Nanobody substitutions against a HicB family antitoxin

The target is a bacterial HicB family antitoxin from a type II toxin-antitoxin system.

Target sequence: MDYVAKVSREGSQWLVEFPDCPGCATYGNSKAEAQAMAKEALDLWLESELAHGAVPPRPAYDSAKGWRITVEITLAMAIQLRWLREDRNLTQGQLAKMAGVSQQQIAKLERPGGNPTVKTLDAVGKALGMRFTGMFQAA

Starting nanobody, numbered sequentially: QVQLQESGGGLVQAGGSLRLSCAASGSTFSIYSMGWYRQAPGKQRELVAVIFRGSTYYADSVKGRFTISRDNAKNTVYLQMDSLRPEDTAVYYCNAKTLAPKFAAYWGQGTQVTVSS

Predicted complex (target, then binder):
């Protein structure tokens, strides 16, 4: 799951902003530093939204000149499950019942720092009418 | 370390106006954005407006009615709310975000806005 960053130069610094994530910005003194800071800023911005009861915005901004920044995988899964549940107008309790798991397990899946089992992801995905498919790919 | 204090909430009739204030104290030199979120009972917290550098953002539900502004000398952000509707009833939370070397987010305790029909 990726967001595209808008990049500009301000003197000797690289300014990085996320149009889909209002107020998510950072800078660096080199391109490499700015890319690393962009990754950290995006993950922490999304984590803060999720932790404080907001639904994170969906990626919509795209630009050939922008940087594609990948969200941390466990955070990305938590956000995608929250979006899928919200799209279906389901409560956590309703989804838990459908998936044969506890509501507390659903709540943990949708919080930052979750580490669900593949079996749990498969059960929840099936309850949502989705297939969870994981594959290793070269970096 | 940033502390945020909201003020200016209250009861107002539909079509009326309120001005919210949020004063920042502590390590305010590291703040790069300030903004307002709101949360109605039983609803998710919603981003309302953000101001950072020379840019502003508004949720579609408040565009043309709400205006965010910042007084850098006072480290204070304002939300001018005009043409208020009952749907604007919520607790309004001030938010501040600090920039590198580490990102951090800070929140106020909230101020109640109630819009009666």
């Amino acid at each position: 799951m990726d967001y595209v960053a808008k990049v500009s130069r301000e003197g000797s610094q690289w300014l990085v902003e996320f149009p889909d994530c209002p107020g998510c910005a950072t800078y660096g003194n080199s391109k490499a530093e700015a890319q690393a800071m962009a990754k950290e800023a995006l993950d922490l911005w999304l984590e803060s939204e999720l932790a404080h009861g907001a639904v994170p915005p969906r990626p919509a901004y795209d630009s050939a000149k922008g940087w594609r920044i990948t969200v941390e995988i466990t955070l990305a899964m938590a956000i995608q499950l929250r979006w899928l549940r919200e799209d279906r107008n389901l409560t956590q309790g309703q989804l838990a019942k459908m998936a044969g798991v506890s509501q507390q397990q659903i709540a943990k899946l949708e919080r930052p720092g979750g580490n669900p089992t593949v079996k749990t992801l498969d059960a929840v995905g099936k309850a949502l009418g989705m297939r969870f498919t994981g594959m290793f790919q070269a970096a | 370390q940033v502390q945020l204090q909201e003020s200016g909430g209250g009861l107002v009739q539909a079509g009326g106006s309120l001005r919210l204030s949020c004063a920042a104290s502590g390590s305010t030199f590291s703040i790069y954005s300030m903004g307002w979120y709101r949360q109605a009972p039983g609803k998710q917290r919603e981003l309302v407006a953000v101001i950072f550098r020379g840019s502003t953002y508004y949720a579609d539900s408040v565009k043309g009615r709400f205006t965010i502004s910042r007084d850098n000398a006072k480290n204070t952000v304002y939300l001018q709310m005009d043409s208020l509707r009952p749907e604007d009833t919520a607790v309004y939370y001030c938010n501040a975000k600090t920039l590198a070397p580490k990102f951090a987010a800070y929140w106020g305790q909230g101020t109640q806005v109630t819009v009666s029909s």

All structures and binding outcomes here are computed predictions, not measurements.

1. Q: Does Tyr57Ala+Leu99Asp reduce the binder's predicted affinity?

A: Yes, sharply. In the starting design, CDR2's Tyr57 rests against target Pro22, and CDR3's Leu99 against target Thr26 and Tyr27. The candidate cannot be placed reliably. Removing a ring and putting a charge on a packing surface could both contribute.

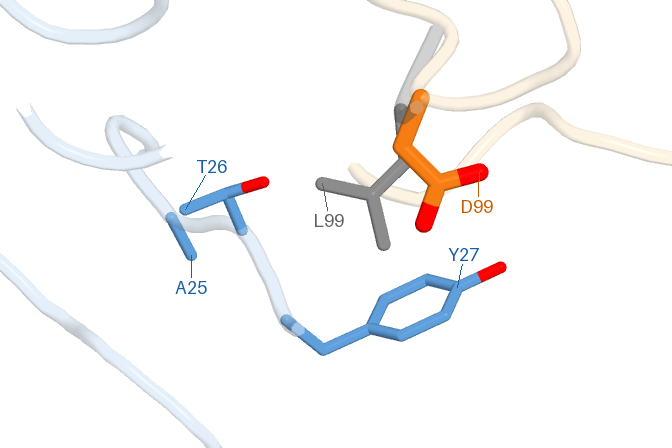
Leu99Asp overlaid on the earlier pose, with the old side chain gray, the new one orange, and target Ala25, Thr26 and Tyr27 blue. Each close-up shows one of several predicted models, with close polar atoms joined by dashes; the description keeps to bonds found in a majority of the models.

2. Q: Where does Pro101Val+Phe103Asp land relative to the current lead, still the starting design?

A: Far below it in predicted binding, with no dependable pose. In CDR3, Pro101 only grazes target Met37, while Phe103 lies against target Leu44 and Trp45. Aspartate probably suits that hydrophobic patch poorly, though losing proline may also alter the loop.

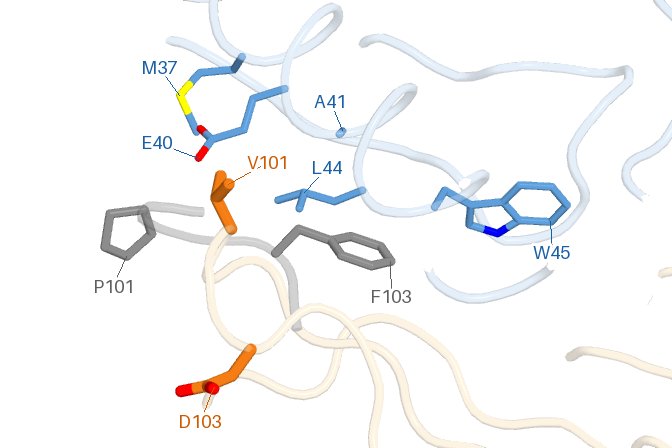
Pro101Val+Phe103Asp overlaid on the earlier pose, near target Met37, Leu44 and Trp45.

3. Q: Is it true that Lys97Phe would leave binding unaffected?

A: No, predicted binding rises greatly, and this becomes the current lead. Both side chains at this CDR3 position touch target Trp45, but a flat, uncharged ring likely fits the indole better. The binder's framework Arg45 gains packing with target His52, while its Gln44 loses a hydrogen bond to target Glu86.

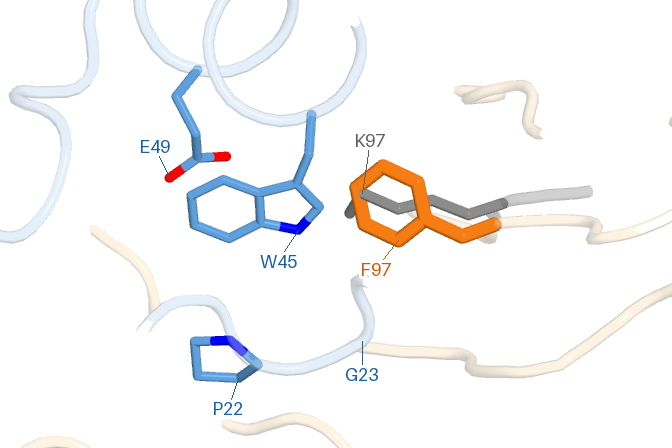
Lys97Phe beside target Gly23, Trp45 and Glu49.

4. Q: Does Phe52Ile+Pro101Ala lower the modelled affinity?

A: Yes, severely, and no reliable complex emerges. Binder Phe52, in CDR2, only brushes target Glu17 and Gly23, and binder Pro101 is similarly peripheral. These faint contacts do not explain the loss.

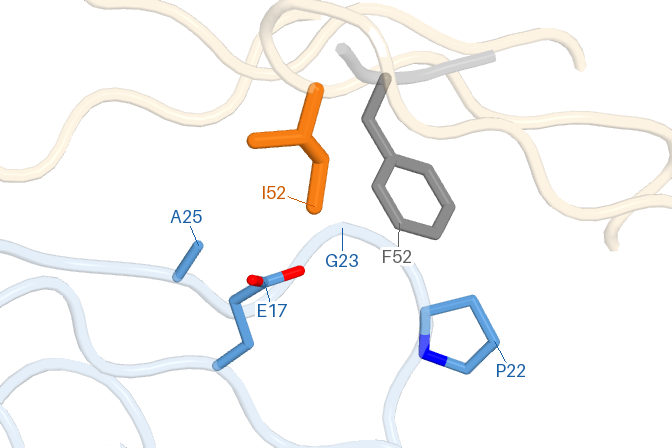
Phe52Ile near target Glu17, Gly23 and Ala25.

5. Q: Where does Val50Pro+Phe103Arg stand against the current lead?

A: Below it in predicted binding, with a shifted pose. CDR2 position 50 moves from target Pro22 to Gly23. Binder Arg103 forms salt bridges with target Glu40, Asp43 and Glu47, but gives up the ring's contacts with target Cys24, Ala41 and Trp45. Some framework contacts also go. The new charge pairs apparently cannot offset the combined disruption.

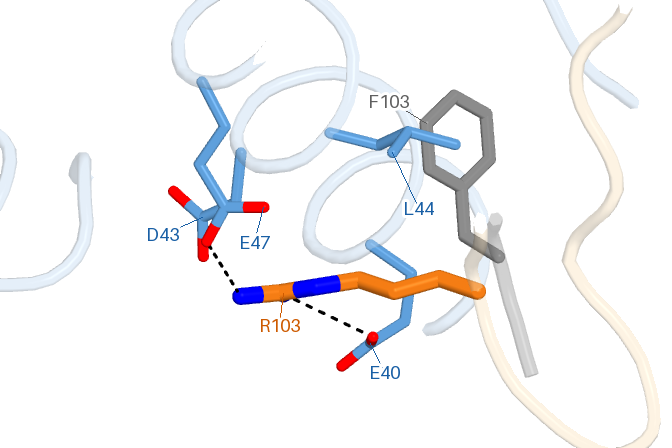
Phe103Arg near target Glu40, Asp43, Leu44 and Glu47, with the old binder overlaid on the new pose.

6. Q: Would Phe97Arg leave binding unchanged?

A: No, predicted binding drops steeply. Arginine keeps contact with target Trp45 and adds a salt bridge to target Glu49, while binder Trp107 loses its hydrogen bond to target Ser48. As with lysine, a flexible, charged chain seems less suitable here than a ring.

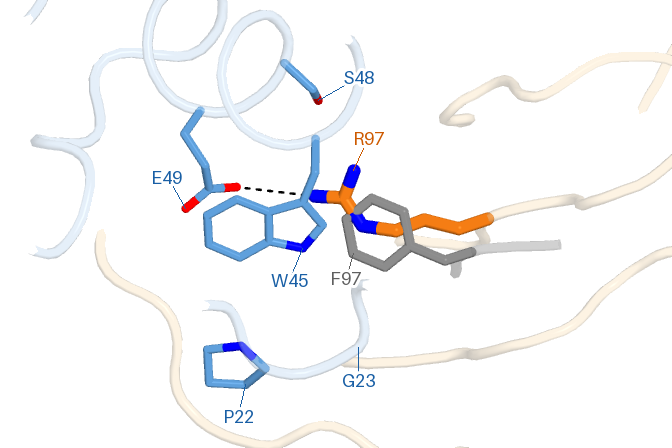
Phe97Arg beside target Trp45, Ser48 and Glu49.

7. Q: Does Ser33Leu+Lys102Asn reduce the expected affinity?

A: Yes, greatly, leaving the pose uncertain. CDR1's Ser33 skims target Gly23, and CDR3's Lys102 skims target Glu40. Leucine may crowd the target backbone, or the lost positive charge may matter; the two effects cannot be separated.

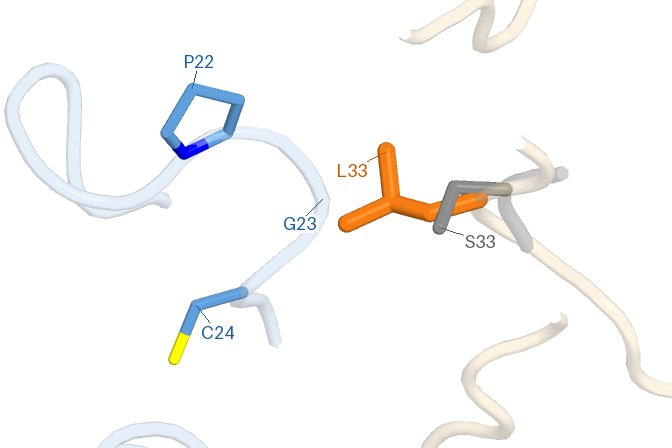
Ser33Leu overlaid on the earlier pose, beside target Pro22, Gly23 and Cys24.

8. Q: Where does Ser33Ala+Phe97Tyr land relative to the current lead?

A: Above it in predicted binding, and both substitutions are kept. Binder Ala33, like serine, hardly reaches target Gly23. Binder Tyr97 retains the packing against target Trp45, adds a hydrogen bond to it and meets target Gly23. The hydroxyl is a plausible cause, although alanine may contribute.

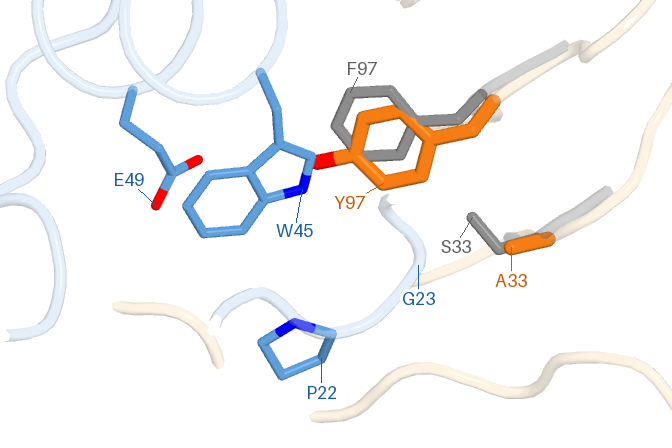
Ser33Ala+Phe97Tyr near target Pro22, Gly23 and Trp45.

9. Q: Is it true that Tyr32Ile+Leu99Tyr would make no difference to binding?

A: No, predicted binding rises, making this the current lead. CDR1 position 32 gives up a hydrogen bond to target Glu17 and packing with Gly23, and now lies against target Ala25 and Tyr27. Binder Tyr99 still covers target Thr26 and Tyr27. Binder Ala33 settles onto target Gly23, and binder Phe52 onto target Leu15 and Glu17, suggesting a closer fit along the target's strands.

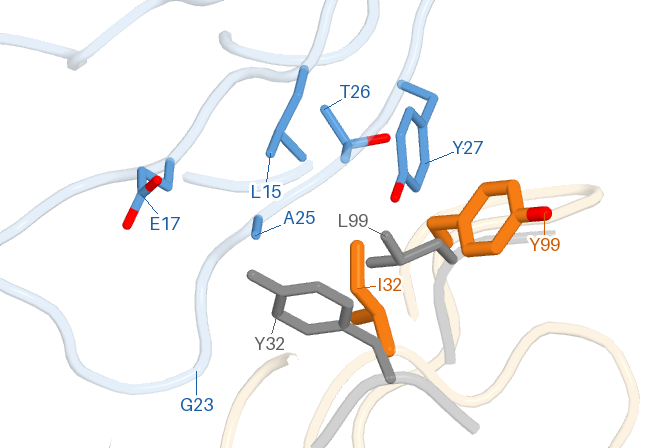
Tyr32Ile+Leu99Tyr near target Glu17, Ala25, Thr26 and Tyr27.

10. Q: Does Tyr99Trp reduce the computed affinity?

A: No, it leaves it about the same, and the current lead keeps Tyr99. Tryptophan meets the same target residues, Thr26 and Tyr27, so its larger ring appears to add little.

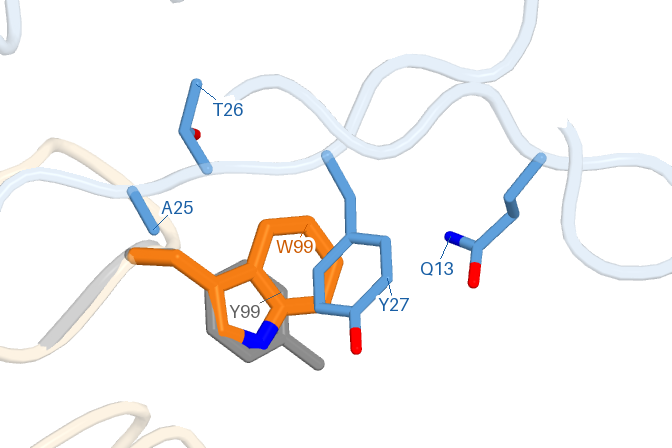
Tyr99Trp beside target Thr26 and Tyr27.

11. Q: How does Tyr99Leu+Phe103Val compare with the current lead?

A: Its predicted binding is far weaker. Binder Leu99 preserves contact with target Thr26 and Tyr27. Binder Val103 touches target Glu40 and Leu44 but misses Cys24, Ala41 and Trp45, and binder Tyr97 loses its hydrogen bond. Valine's short reach is the likelier cause, though it is not tested alone.

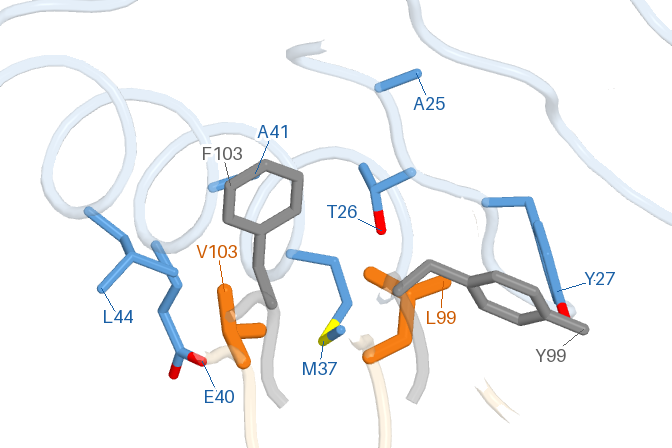
Tyr99Leu+Phe103Val near target Thr26, Tyr27, Glu40 and Leu44.

12. Q: Would binding be unaffected by Tyr97Lys+Phe103Leu?

A: No, it is predicted to fall heavily. Binder Lys97 touches target Trp45 without tyrosine's hydrogen bond, and binder Leu103 loses target Cys24 and Trp45. The binder's Arg45 also loses hydrogen bonds to the backbone of target His52 and Gly53. Removing both rings around the target's tryptophan probably loosens the wider interface.

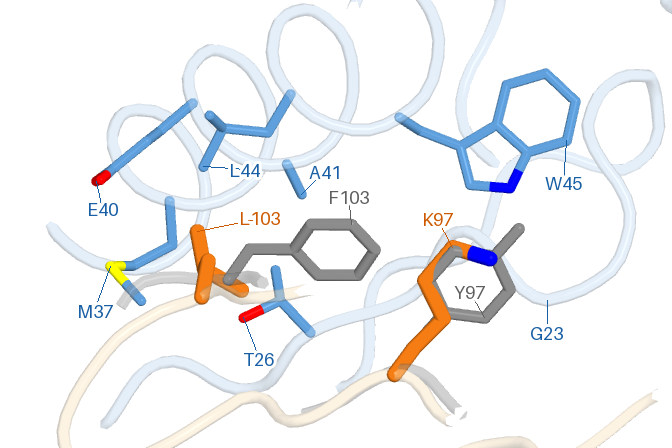
Tyr97Lys+Phe103Leu near target Gly23, Leu44 and Trp45.

13. Q: Does Phe103Leu alone reduce predicted affinity?

A: Yes, though less than the previous pair, implying that Tyr97Lys adds its own cost. Leucine lies against target Met37, Glu40 and Ala41, leaving Cys24, Leu44 and Trp45, and binder Tyr97 loses its hydrogen bond. Hydrophobicity without the ring's shape seems insufficient.

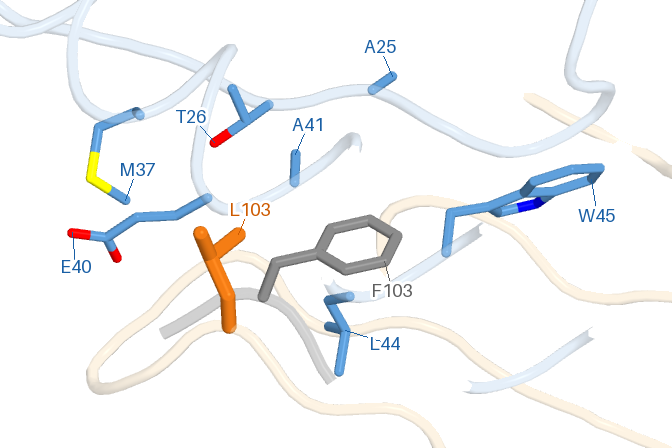
Phe103Leu beside target Met37, Glu40, Ala41, Leu44 and Trp45.

14. Q: Where does Ile32Tyr land relative to the current lead?

A: Far below it in predicted binding. Tyrosine hydrogen bonds to the backbone of target Gly23 and Ala25, but binder Phe52, Tyr99 and Phe103 lose contact with target Leu15, Thr26 and Cys24, respectively. Its bulk may hold those neighbours away, which suggests that Ile32 matters to the gain in candidate 9.

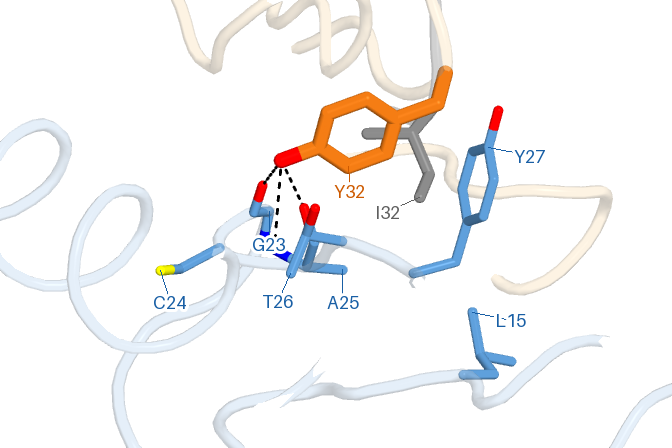
Ile32Tyr near target Leu15, Gly23, Ala25 and Tyr27.

15. Q: Is it true that Ala33Thr+Phe103Met would leave binding as it is?

A: No, predicted binding drops. Binder Thr33 only grazes target Gly23, where alanine sits snugly. Binder Met103 keeps the backbone hydrogen bond to target Glu40 but leaves target Cys24, Leu44 and Trp45 for Thr26 and Met37. Some framework contacts disappear too. Either threonine's extra bulk or the missing ring could be responsible.

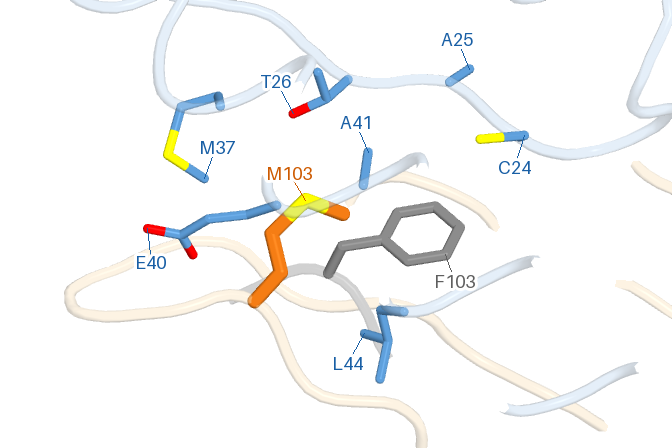
Phe103Met near target Thr26, Met37, Glu40 and Ala41.

16. Q: Does Tyr97Leu+Phe103Gly lower the modelled affinity?

A: Yes, drastically, and the candidate has no trustworthy pose. Leucine cannot supply tyrosine's hydrogen bond to target Trp45, and glycine has no side chain to set against target Ala41 and Leu44. Both losses likely count.

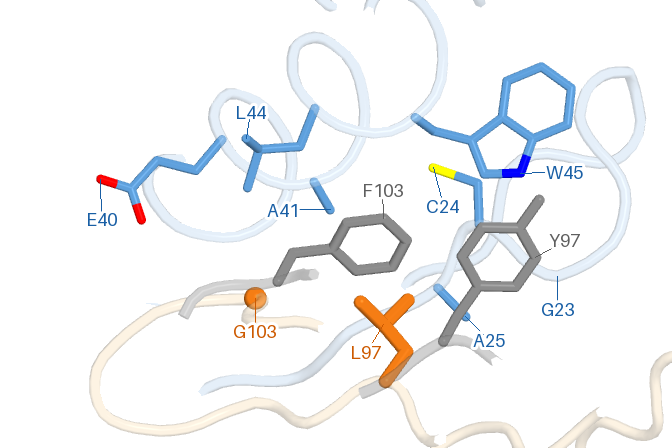
Tyr97Leu+Phe103Gly near target Gly23, Ala41, Leu44 and Trp45.

The best design overall is candidate 9, which carries Tyr32Ile+Ser33Ala+Lys97Tyr+Leu99Tyr and is predicted to bind far better than the starting nanobody.

Final sequence: QVQLQESGGGLVQAGGSLRLSCAASGSTFSIIAMGWYRQAPGKQRELVAVIFRGSTYYADSVKGRFTISRDNAKNTVYLQMDSLRPEDTAVYYCNAYTYAPKFAAYWGQGTQVTVSS

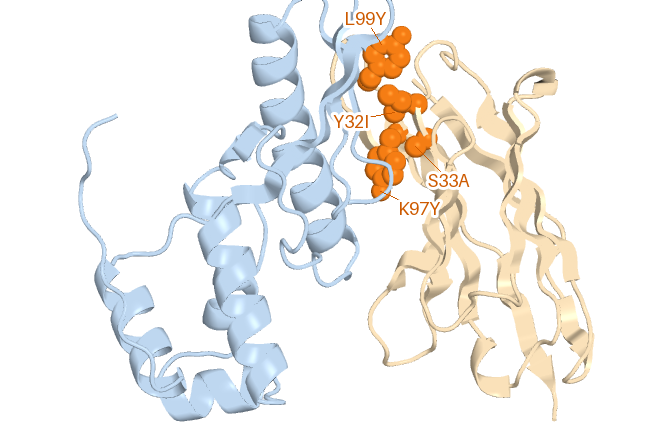
The final complex, with the target pale blue, the binder pale orange and the side chains that differ from the start as orange spheres.

The predictions favor two aromatic CDR3 side chains around target Trp45: Tyr97, which packs and hydrogen bonds there, and Phe103, which also reaches target Cys24, Ala41 and Leu44. Along target Gly23 to Tyr27, they favor isoleucine over tyrosine at binder position 32, probably a small residue at 33, and tyrosine or tryptophan about equally at 99.

Around this core, binder Leu47, Val50 and Tyr57 surround target Pro22, binder Phe52 covers target Leu15 and Glu17, and binder Arg53 pairs with target Glu10. The framework's Tyr37, Gln44, Arg45 and Trp107 add hydrogen bonds. None of these supporting residues is tested alone.

The predictions argue against charged or smaller, non-aromatic side chains at binder positions 97 and 103, and against gaining a salt bridge or hydrogen bond at the expense of close packing.